The target was the RNA polymerase sigma-70 region 4 domain-containing protein from Lactonifactor.

Target sequence (residues cited without a prefix): MEEEKTISDKKKMYLNSYKQAVIAAKLIEEEIEEIQIHKLNPSYTIEGMPHGNLKKDLSDYVVLIECKTKELIQARYRRIKLYSDIIDKIEHMEDETERNLLRLKYVHNKTWEEVGEALGYSYRQVHNIHNRALQDFKM

Starting antibody Fv (heavy chain H: and light chain L:, each numbered sequentially): VH: EVHLLESGGNLVQPGGSLRLSCAASGFTLSDDIMSWVRQAPGKGLEWVSGVLIFVDEEDYADAVKGRFTITRDNSKNTLYLQMNSLRAEDTAIYYCAKELISDDGLYPASWGQGTLVTVSS VL: DIQMTQSPSSLSASVGDRVTITCQASQDRLLLLAWYQQKPGKAPELRIYDATHLHTGVPSRFSGSGSGTDFTFTISSLQPEDIATYYCQQGYFTMATFGPGTKVDIK

The two are predicted to dock like this:
Amino acid sequence: MEEEKTISDKKKMYLNSYKQAVIAAKLIEEEIEEIQIHKLNPSYTIEGMPHGNLKKDLSDYVVLIECKTKELIQARYRRIKLYSDIIDKIEHMEDETERNLLRLKYVHNKTWEEVGEALGYSYRQVHNIHNRALQDFKM
Amino acid sequence: EVHLLESGGNLVQPGGSLRLSCAASGFTLSDDIMSWVRQAPGKGLEWVSGVLIFVDEEDYADAVKGRFTITRDNSKNTLYLQMNSLRAEDTAIYYCAKELISDDGLYPASWGQGTLVTVSS
Amino acid sequence: DIQMTQSPSSLSASVGDRVTITCQASQDRLLLLAWYQQKPGKAPELRIYDATHLHTGVPSRFSGSGSGTDFTFTISSLQPEDIATYYCQQGYFTMATFGPGTKVDIK
């Protein structure tokens, strides 16, 4: 009972890790875009920058963009690898409905309402299928 | 201009070892993503291994895992492939490549001319 | 395991013909795809990346399309120098997978 509940929580954390990896990559993309906007429109306050260093700041932007780009490549790699790992494990499951539910929820990031609508099930049915899917899912 | 030169290919017996070299010029190896791709005679292309050098992360195809190791010497701007426990099916031309980086893929883009490894009794 | 297939495995066409090669992934990896040209005795050369983008210096008669699991490579007007084997490739670092190749010849 307690062991089964703990295993289920670990499986949910693993399945949710793809969403977190998607968010992490998107945040770095936005940071790079913001840095590029400030580089082209130097009207401002970059907190922590010393006074009188504005002329040197262009080379600082280039270095910062290069560092963020490397972070982005690593974040994208993690996102793509998690997607592949999770899809592979879902596709090893025997039950088609359980596979479809896990894909909709954890890969396509649907709400439980959207999952129910796509599969043609009530909220209670979705909940029951989800519990069975977690039991059958192998990490 | 990016240039890659592989060397170290030779005839070896099964169970033997070789070390391939890939000398790089026109870019800094430590900032890049590199791969090894092989091609058996008359056959298609097969990815062997790769490395995200800037974070020291590497991986290998299942067929070579535990037998092949990527290493590097940044002072010589050179990538290496250490191949141990060689088998007949490892016979191929081995290419090193620099990856083109994209949002939706990484693609071996700049290739060396390859070095031939023959594993035969 | 992700597998790539290509069709056809070989073809012969006349100079000026439109040539089409297809590539199919065994499942959707949310990735795009590259096409390589390899002439006998030479290393492969990247022609198309991200399904549709011409690599630097590639003639405009080459084009690509597709997404998901189905991708297409087209030579709009085949030239003698286009005799080669063409490979598709999909991947992001450790997930790189090449198709089996399509041999293109002139009649």
């Amino acid at each position: 009972m307690e062991e089964e509940k703990t295993i289920s929580d670990k499986k949910k954390m693993y399945l949710n890790s793809y969403k977190q990896a998607v968010i992490a990559a998107k945040l770095i993309e936005e940071e790079i875009e913001e840095i590029q906007i400030h580089k082209l429109n130097p009207s401002y306050t970059i907190e922590g920058m010393p006074h009188g260093n504005l002329k040197k700041d262009l080379s600082d932007y280039v270095v910062l963009i290069e560092c963020k780009t490397k972070e982005l490549i690593q974040a994208r790699y993690r996102r793509i690898k998690l997607y592949s790992d999770i899809i592979d494990k879902i596709e090893h499951m025997e039950d088609e409905t359980e596979r479809n539910l896990l894909r909709l929820k954890y890969v396509h990031n649907k709400t439980w309402e959207e999952v129910g609508e796509a599969l043609g099930y009530s909220y209670r049915q979705v909940h029951n299928i989800h519990n069975r899917a977690l039991q059958d899912f192998k990490m | 201009e990016v240039h890659l030169l592989e060397s170290g290919g030779n005839l070896v017996q099964p169970g033997g070892s070789l070390r391939l070299s890939c000398a790089a010029s026109g870019f800094t190896l430590s900032d890049d993503i590199m791969s090894w791709v092989r091609q058996a005679p008359g056959k298609g292309l097969e990815w062997v291994s790769g490395v995200l050098i800037f974070v020291d992360e590497e991986d290998y195809a299942d067929a070579v895992k535990g037998r092949f190791t990527i290493t590097r010497d940044n002072s010589k701007n050179t990538l290496y492939l250490q191949m141990n426990s060689l088998r007949a099916e490892d016979t191929a031309i081995y290419y090193c490549a620099k990856e083109l980086i994209s949002d939706d893929g990484l693609y071996p883009a700049s290739w060396g001319q390859g070095t031939l490894v023959t594993v035969s009794s | 395991d992700i597998q790539m297939t290509q069709s056809p495995s070989s073809l012969s066409a006349s100079v000026g013909d439109r040539v089409t090669i297809t590539c199919q992934a065994s499942q959707d990896r949310l990735l795009l795809l590259a096409w390589y040209q390899q002439k006998p005795g030479k290393a492969p050369e990247l022609r198309i990346y991200d399904a549709t983008h011409l690599h630097t210096g590639v003639p405009s008669r080459f084009s690509g399309s597709g997404s998901g699991t189905d991708f297409t490579f087209t030579i709009s007007s085949l030239q003698p120098e286009d005799i080669a084997t063409y490979y598709c490739q999909q991947g992001y670092f450790t997930m790189a997978t090449f198709g089996p190749g399509t041999k293109v010849d002139i009649k």

All structures and binding effects described here came from computation, with no measurement behind them.

## Variant 1: CDR-H3

Following H:I101→V/H:L106→Q, the target was predicted to be bound less well than by the starting design, which remained the reference. H:I101 had packed against I73 in a target helix, while H:L106 had made no stable contact. Valine is one carbon shorter and may have covered I73 less well, but the variant could not be placed reliably.

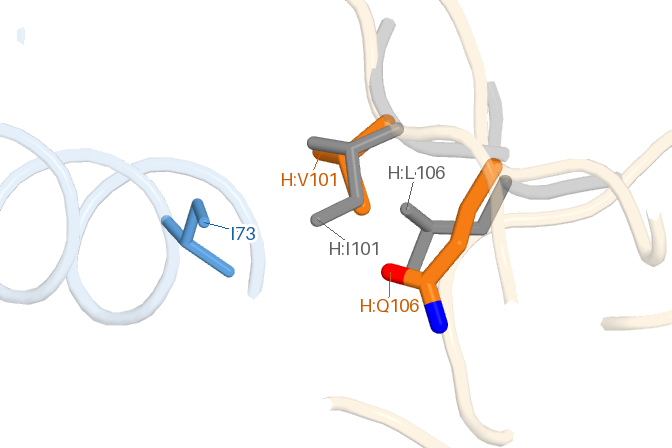
H:I101→V/H:L106→Q near I73, with old side chains in gray, new ones in orange and target residues in blue. The close-ups each come from a single predicted structure, whose polar contacts are dashed; some don't hold up in repeat predictions, and the text doesn't count them.

## Variant 2: CDR-L1 and CDR-L3

With L:L31→A/L:T94→F applied, predicted binding was reduced. L:L31 had rested on I80, and L:T94 had grazed Y77. Alanine offers little hydrophobic surface, and phenylalanine needs much more room than threonine. Either could have mattered, as no dependable model of the complex emerged.

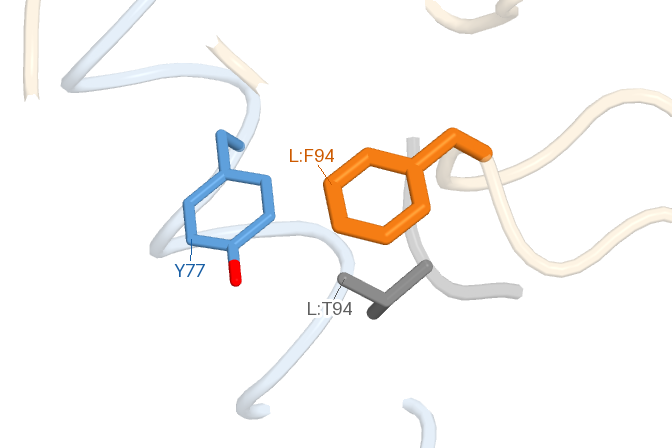
L:T94→F beside Y77.

## Variant 3: CDR-H2 and CDR-H3

The variant H:F54→D/H:I101→W/H:D103→E had lower computed affinity than the reference. H:F54 had lain against K70 and I73, H:I101 against I73, and H:D103 had formed a salt bridge with R76. The mutations changed both partners of I73 and lengthened the acid. With the new binding mode uncertain, their effects could not be separated.

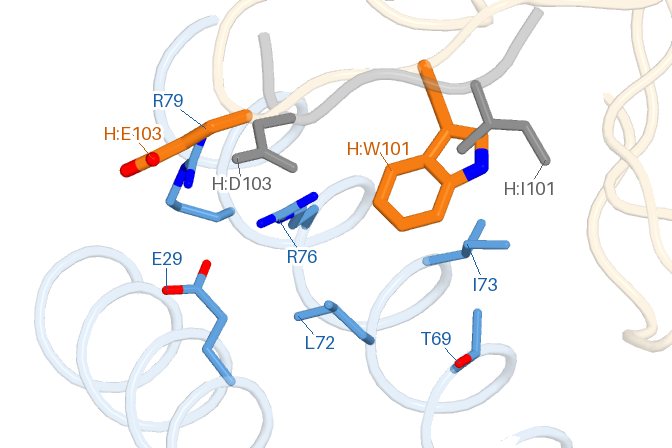
H:D103→E and H:I101→W with E29, T69, L72, I73, R76 and R79.

## Variant 4: CDR-H2

For H:V55→N/H:E57→Y, the modelled interface bound worse. H:V55 had packed on Q74 and H:E57 on Y77. Asparagine made the first position polar, and tyrosine replaced a flexible acid with a bulky ring. No convincing pose was found to show which was unwelcome.

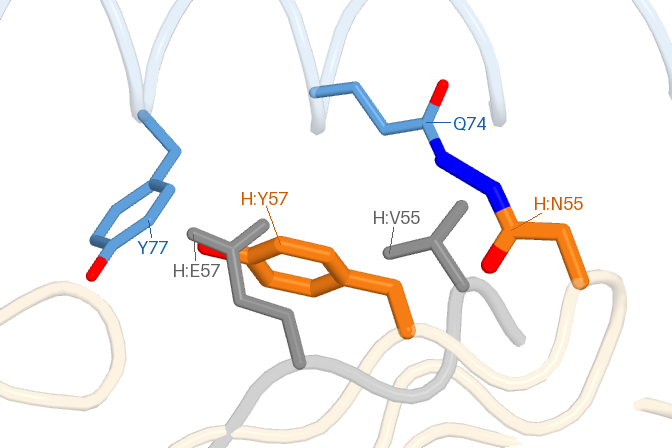
H:E57→Y and H:V55→N next to Q74 and Y77.

## Variant 5: CDR-H2 and CDR-L1

Following H:E57→I/L:L31→F, weaker binding was expected. The original side chains had met Y77 and I80, and although both replacements were hydrophobic, the complex was again unresolved. Each position had now changed in two losing variants, hinting at a preference for the original residues, though neither was tested alone.

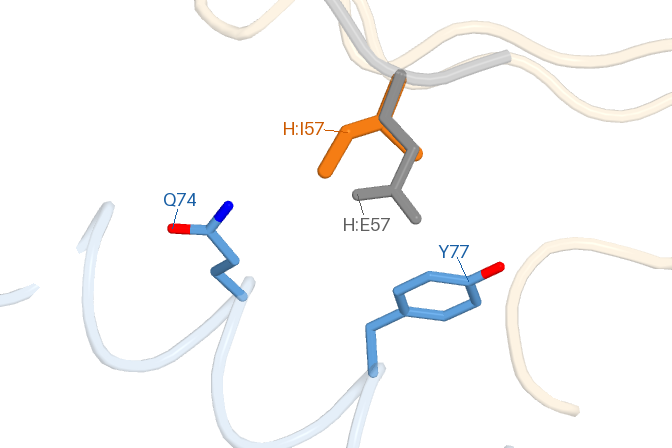
H:E57→I near Q74 and Y77, with the variant laid onto the earlier design's pose.

## Variant 6: CDR-H2, CDR-H3 and CDR-L1

With H:L52→V/H:D103→R/L:L30→I applied, predicted binding was enhanced, and this variant became the reference. The pose shifted. H:V52 packed on Y77, whereas the leucine had only brushed I73. H:R103 gave up the salt bridge to R76 and made a backbone hydrogen bond with R79. L:I30 kept the packing on Y83, added a backbone hydrogen bond to it and reached H108.

Elsewhere, H:L106 settled on I80, H:F54 traded K70 for Q74, H:V55 left Q74, and H:E57 exchanged packing on Y77 for a hydrogen bond. The gain plausibly reflected this overall reseating.

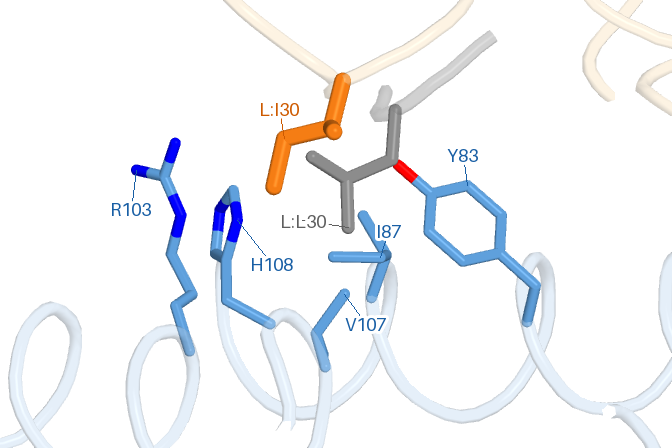
L:L30→I among Y83, I87, R103, V107 and H108, with the old binder laid onto the new pose.

## Variant 7: CDR-H3

The variant H:S102→D/H:G105→V showed decreased affinity in the prediction. H:S102 had lightly touched R76 and R79, and H:G105 had skimmed I80. An acid near arginines and a valine near isoleucine look complementary, yet no reliable pose resulted. The loop may have needed small, uncharged residues at these close approaches.

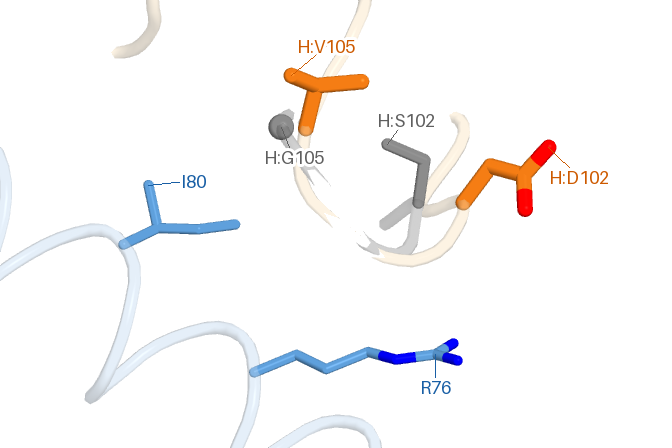
H:S102→D/H:G105→V beside R76 and I80.

## Variant 8: CDR-H1 and CDR-L3

For H:D32→Y/L:F93→K, the interface was computed to bind far better, making this the new reference. Neither old residue had held a lasting contact in the previous reference. H:Y32 now covered I73, while L:K93 lay against S84 and formed a salt bridge with D88. Lysine plausibly suited this acidic stretch of helix, its long chain packing while its tip paired with a carboxylate.

H:I101 also gained a backbone hydrogen bond with R76. L:Y92 moved from K81 to Y83 and hydrogen-bonded to D88, while L:R29 lost a backbone bond with Y83. Each mutation's share of the gain was unknown.

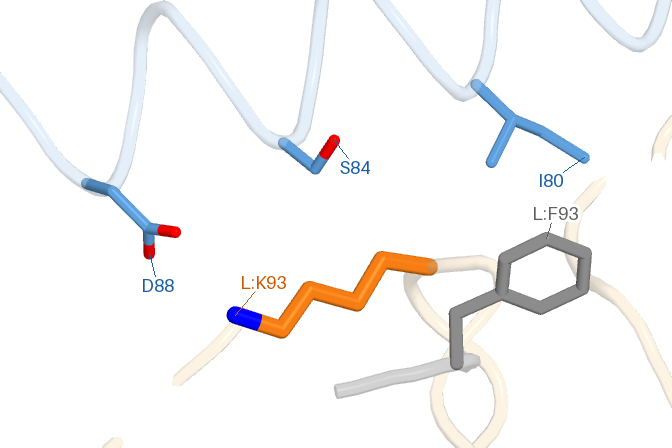
L:F93→K near I80, S84 and D88, with the old binder laid onto the new pose.

## Variant 9: CDR-H2, CDR-H3 and CDR-L1

Following H:V55→L/H:R103→A/H:G105→S/L:I30→G, the target was predicted to be bound better, and all four mutations entered the reference. H:L55 packed on Y77, which valine had scarcely reached. H:R103 had paired with E29 but sat close to the like-charged R76. Alanine removed both interactions and kept the backbone hydrogen bond with R79. H:S105, like glycine, only grazed I80, and L:G30 surrendered the hold on Y83, V107 and H108.

The unchanged H:D104 now formed a salt bridge with R79 and both packed on and hydrogen-bonded to Y18. These gains may have outweighed the losses, which also included the contacts of H:F54 with Y77, H:I101 with R76 through a backbone bond, and L:Y92 with Y83.

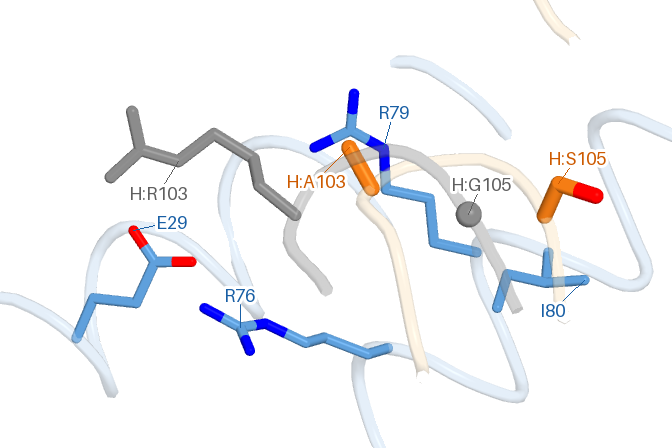
H:R103→A and H:G105→S with E29, R76, R79 and I80.

## Variant 10: CDR-H2 and CDR-L1

With H:V52→S/L:L32→Y applied, modelled binding was reduced. H:S52 still met Y77, but L:Y32 lost the leucine's packing on Y83. The pose shifted, separating H:E57 from K81 and H:D104 from Y18. H:D59 took over the salt bridge to K81, and H:F54 and H:I101 reached Y77, apparently without making up the difference.

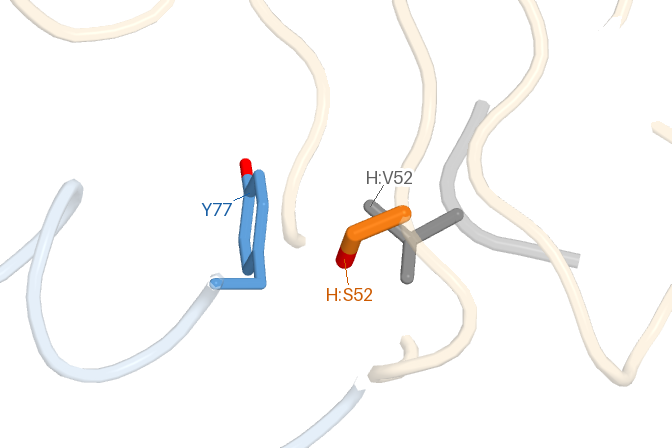
H:V52→S beside Y77.

## Variant 11: CDR-H3 and CDR-L1

The variant H:I101→L/H:L106→F/L:D28→N/L:L32→F had far lower predicted affinity and no trustworthy pose. H:I101 had packed on I73 and R76, H:L106 on Y77 and I80, and L:L32 on Y83. L:D28 had made backbone hydrogen bonds with E91 and the target's R103, plus a salt bridge with the latter. Reshaping three packing residues while neutralizing this acid probably disturbed too much at once.

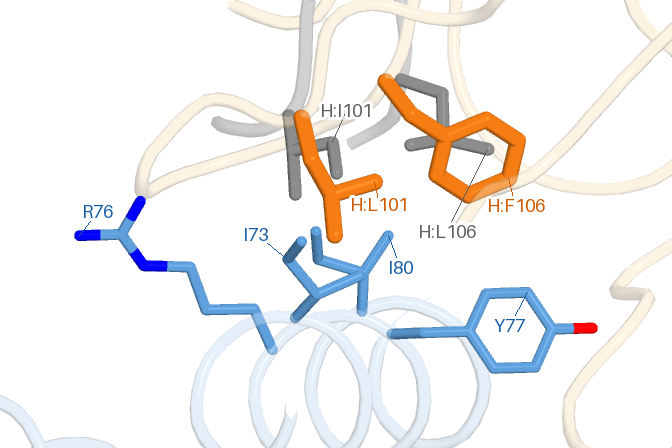
H:I101→L and H:L106→F with I73, R76, Y77 and I80.

## Variant 12: CDR-H3

For H:I101→W/H:A103→T, the modelled interface bound far worse. The antibody adopted a different pose, in which these positions abandoned I73, R76 and R79. H:W101 packed on W112, Y123, V126 and H127 and made backbone hydrogen bonds there, while H:T103 hydrogen-bonded to K105. Tryptophan may have been too large for the original site, and its new contacts evidently did not compensate.

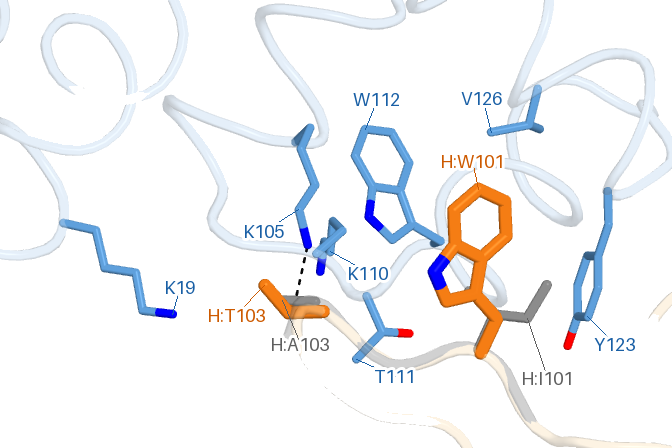
H:I101→W/H:A103→T with K19, K105, K110, T111, W112, Y123 and V126, the old binder laid onto the new pose.

## Variant 13: CDR-H3, CDR-L1 and CDR-L3

Following H:S102→L/H:D104→H/L:D28→N/L:K93→L, much weaker binding was predicted. H:L102 made only glancing contacts, as serine had. H:H104 retained Y18 and Y83 but lost the salt bridge to R79, and L:N28 let go of E91 and R103. L:L93 packed on I80, K81 and S84 but lacked the lysine's salt bridge, which in the reference went to D85. L:Q27 and L:R29 also lost hydrogen bonds, and H:L106 left Y77 as H:F54 reached it. The removal of three ion pairs was the likeliest cause.

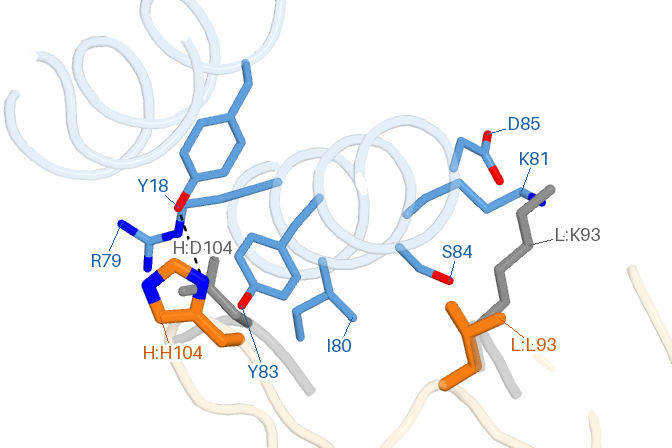
H:D104→H and L:K93→L with Y18, R79, I80, K81, Y83, S84 and D85.

## Variant 14: CDR-H1 and CDR-H2

With H:Y32→T/H:F54→S applied, predicted binding was enhanced, and both mutations were kept. H:Y32 had packed on I73, and H:F54 on I73 and Q74. Threonine made no persistent contact, and serine merely brushed K70 and Q74. However, H:I33 now packed on I73, and H:L55 moved from Y77 to Q74. Removing the rings may have let these aliphatic neighbours approach the helix.

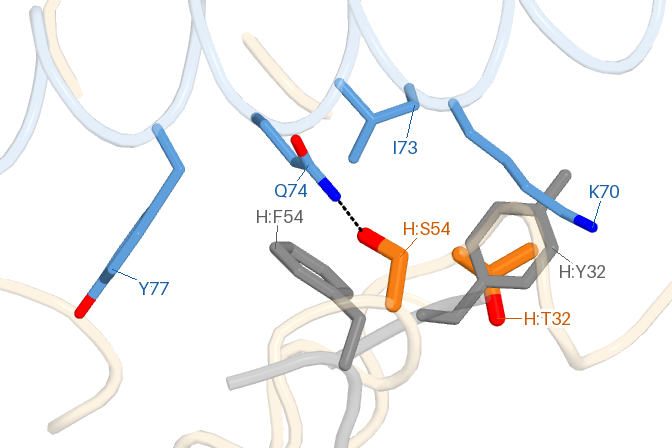
H:F54→S and H:Y32→T near K70, I73, Q74 and Y77.

## What the predictions favored

Variant 14 was the best design overall, with a confidently modelled interface and far better predicted binding than the start. It carried H:D32→T/H:L52→V/H:F54→S/H:V55→L/H:D103→A/H:G105→S/L:L30→G/L:F93→K.

Final sequence: VH: EVHLLESGGNLVQPGGSLRLSCAASGFTLSDTIMSWVRQAPGKGLEWVSGVVISLDEEDYADAVKGRFTITRDNSKNTLYLQMNSLRAEDTAIYYCAKELISADSLYPASWGQGTLVTVSS VL: DIQMTQSPSSLSASVGDRVTITCQASQDRGLLLAWYQQKPGKAPELRIYDATHLHTGVPSRFSGSGSGTDFTFTISSLQPEDIATYYCQQGYKTMATFGPGTKVDIK

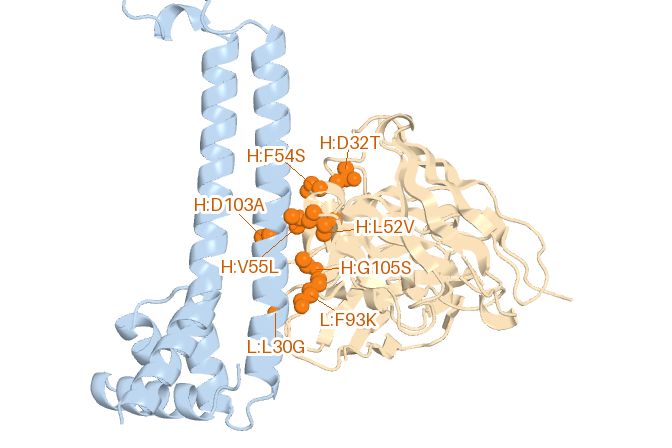
The final complex, with the target in pale blue, the binder in pale orange and side chains that differ from the start as orange spheres.

The predictions favored medium-sized aliphatic side chains along the target's helical face: H:I33 and H:I101 on I73, H:V52 on Y77, H:L55 on Q74, H:L106 on Y77 and I80, and L:L32 on Y83. Around this core they favored complementary charges, with H:E57 facing K81, H:D104 facing R79 and bonding to Y18, L:D28 facing R103, and L:K93 facing D85. L:Q27 and L:Y92 added hydrogen bonds to D88 and D85. Small residues sufficed at H:32, H:54, H:103, H:105 and L:30.

The predictions disfavored removing the paired charges, replacing H:I101, and placing aromatic rings at H:106 or L:32. Because mutations always came in groups, these preferences were inferred from combinations rather than established one position at a time.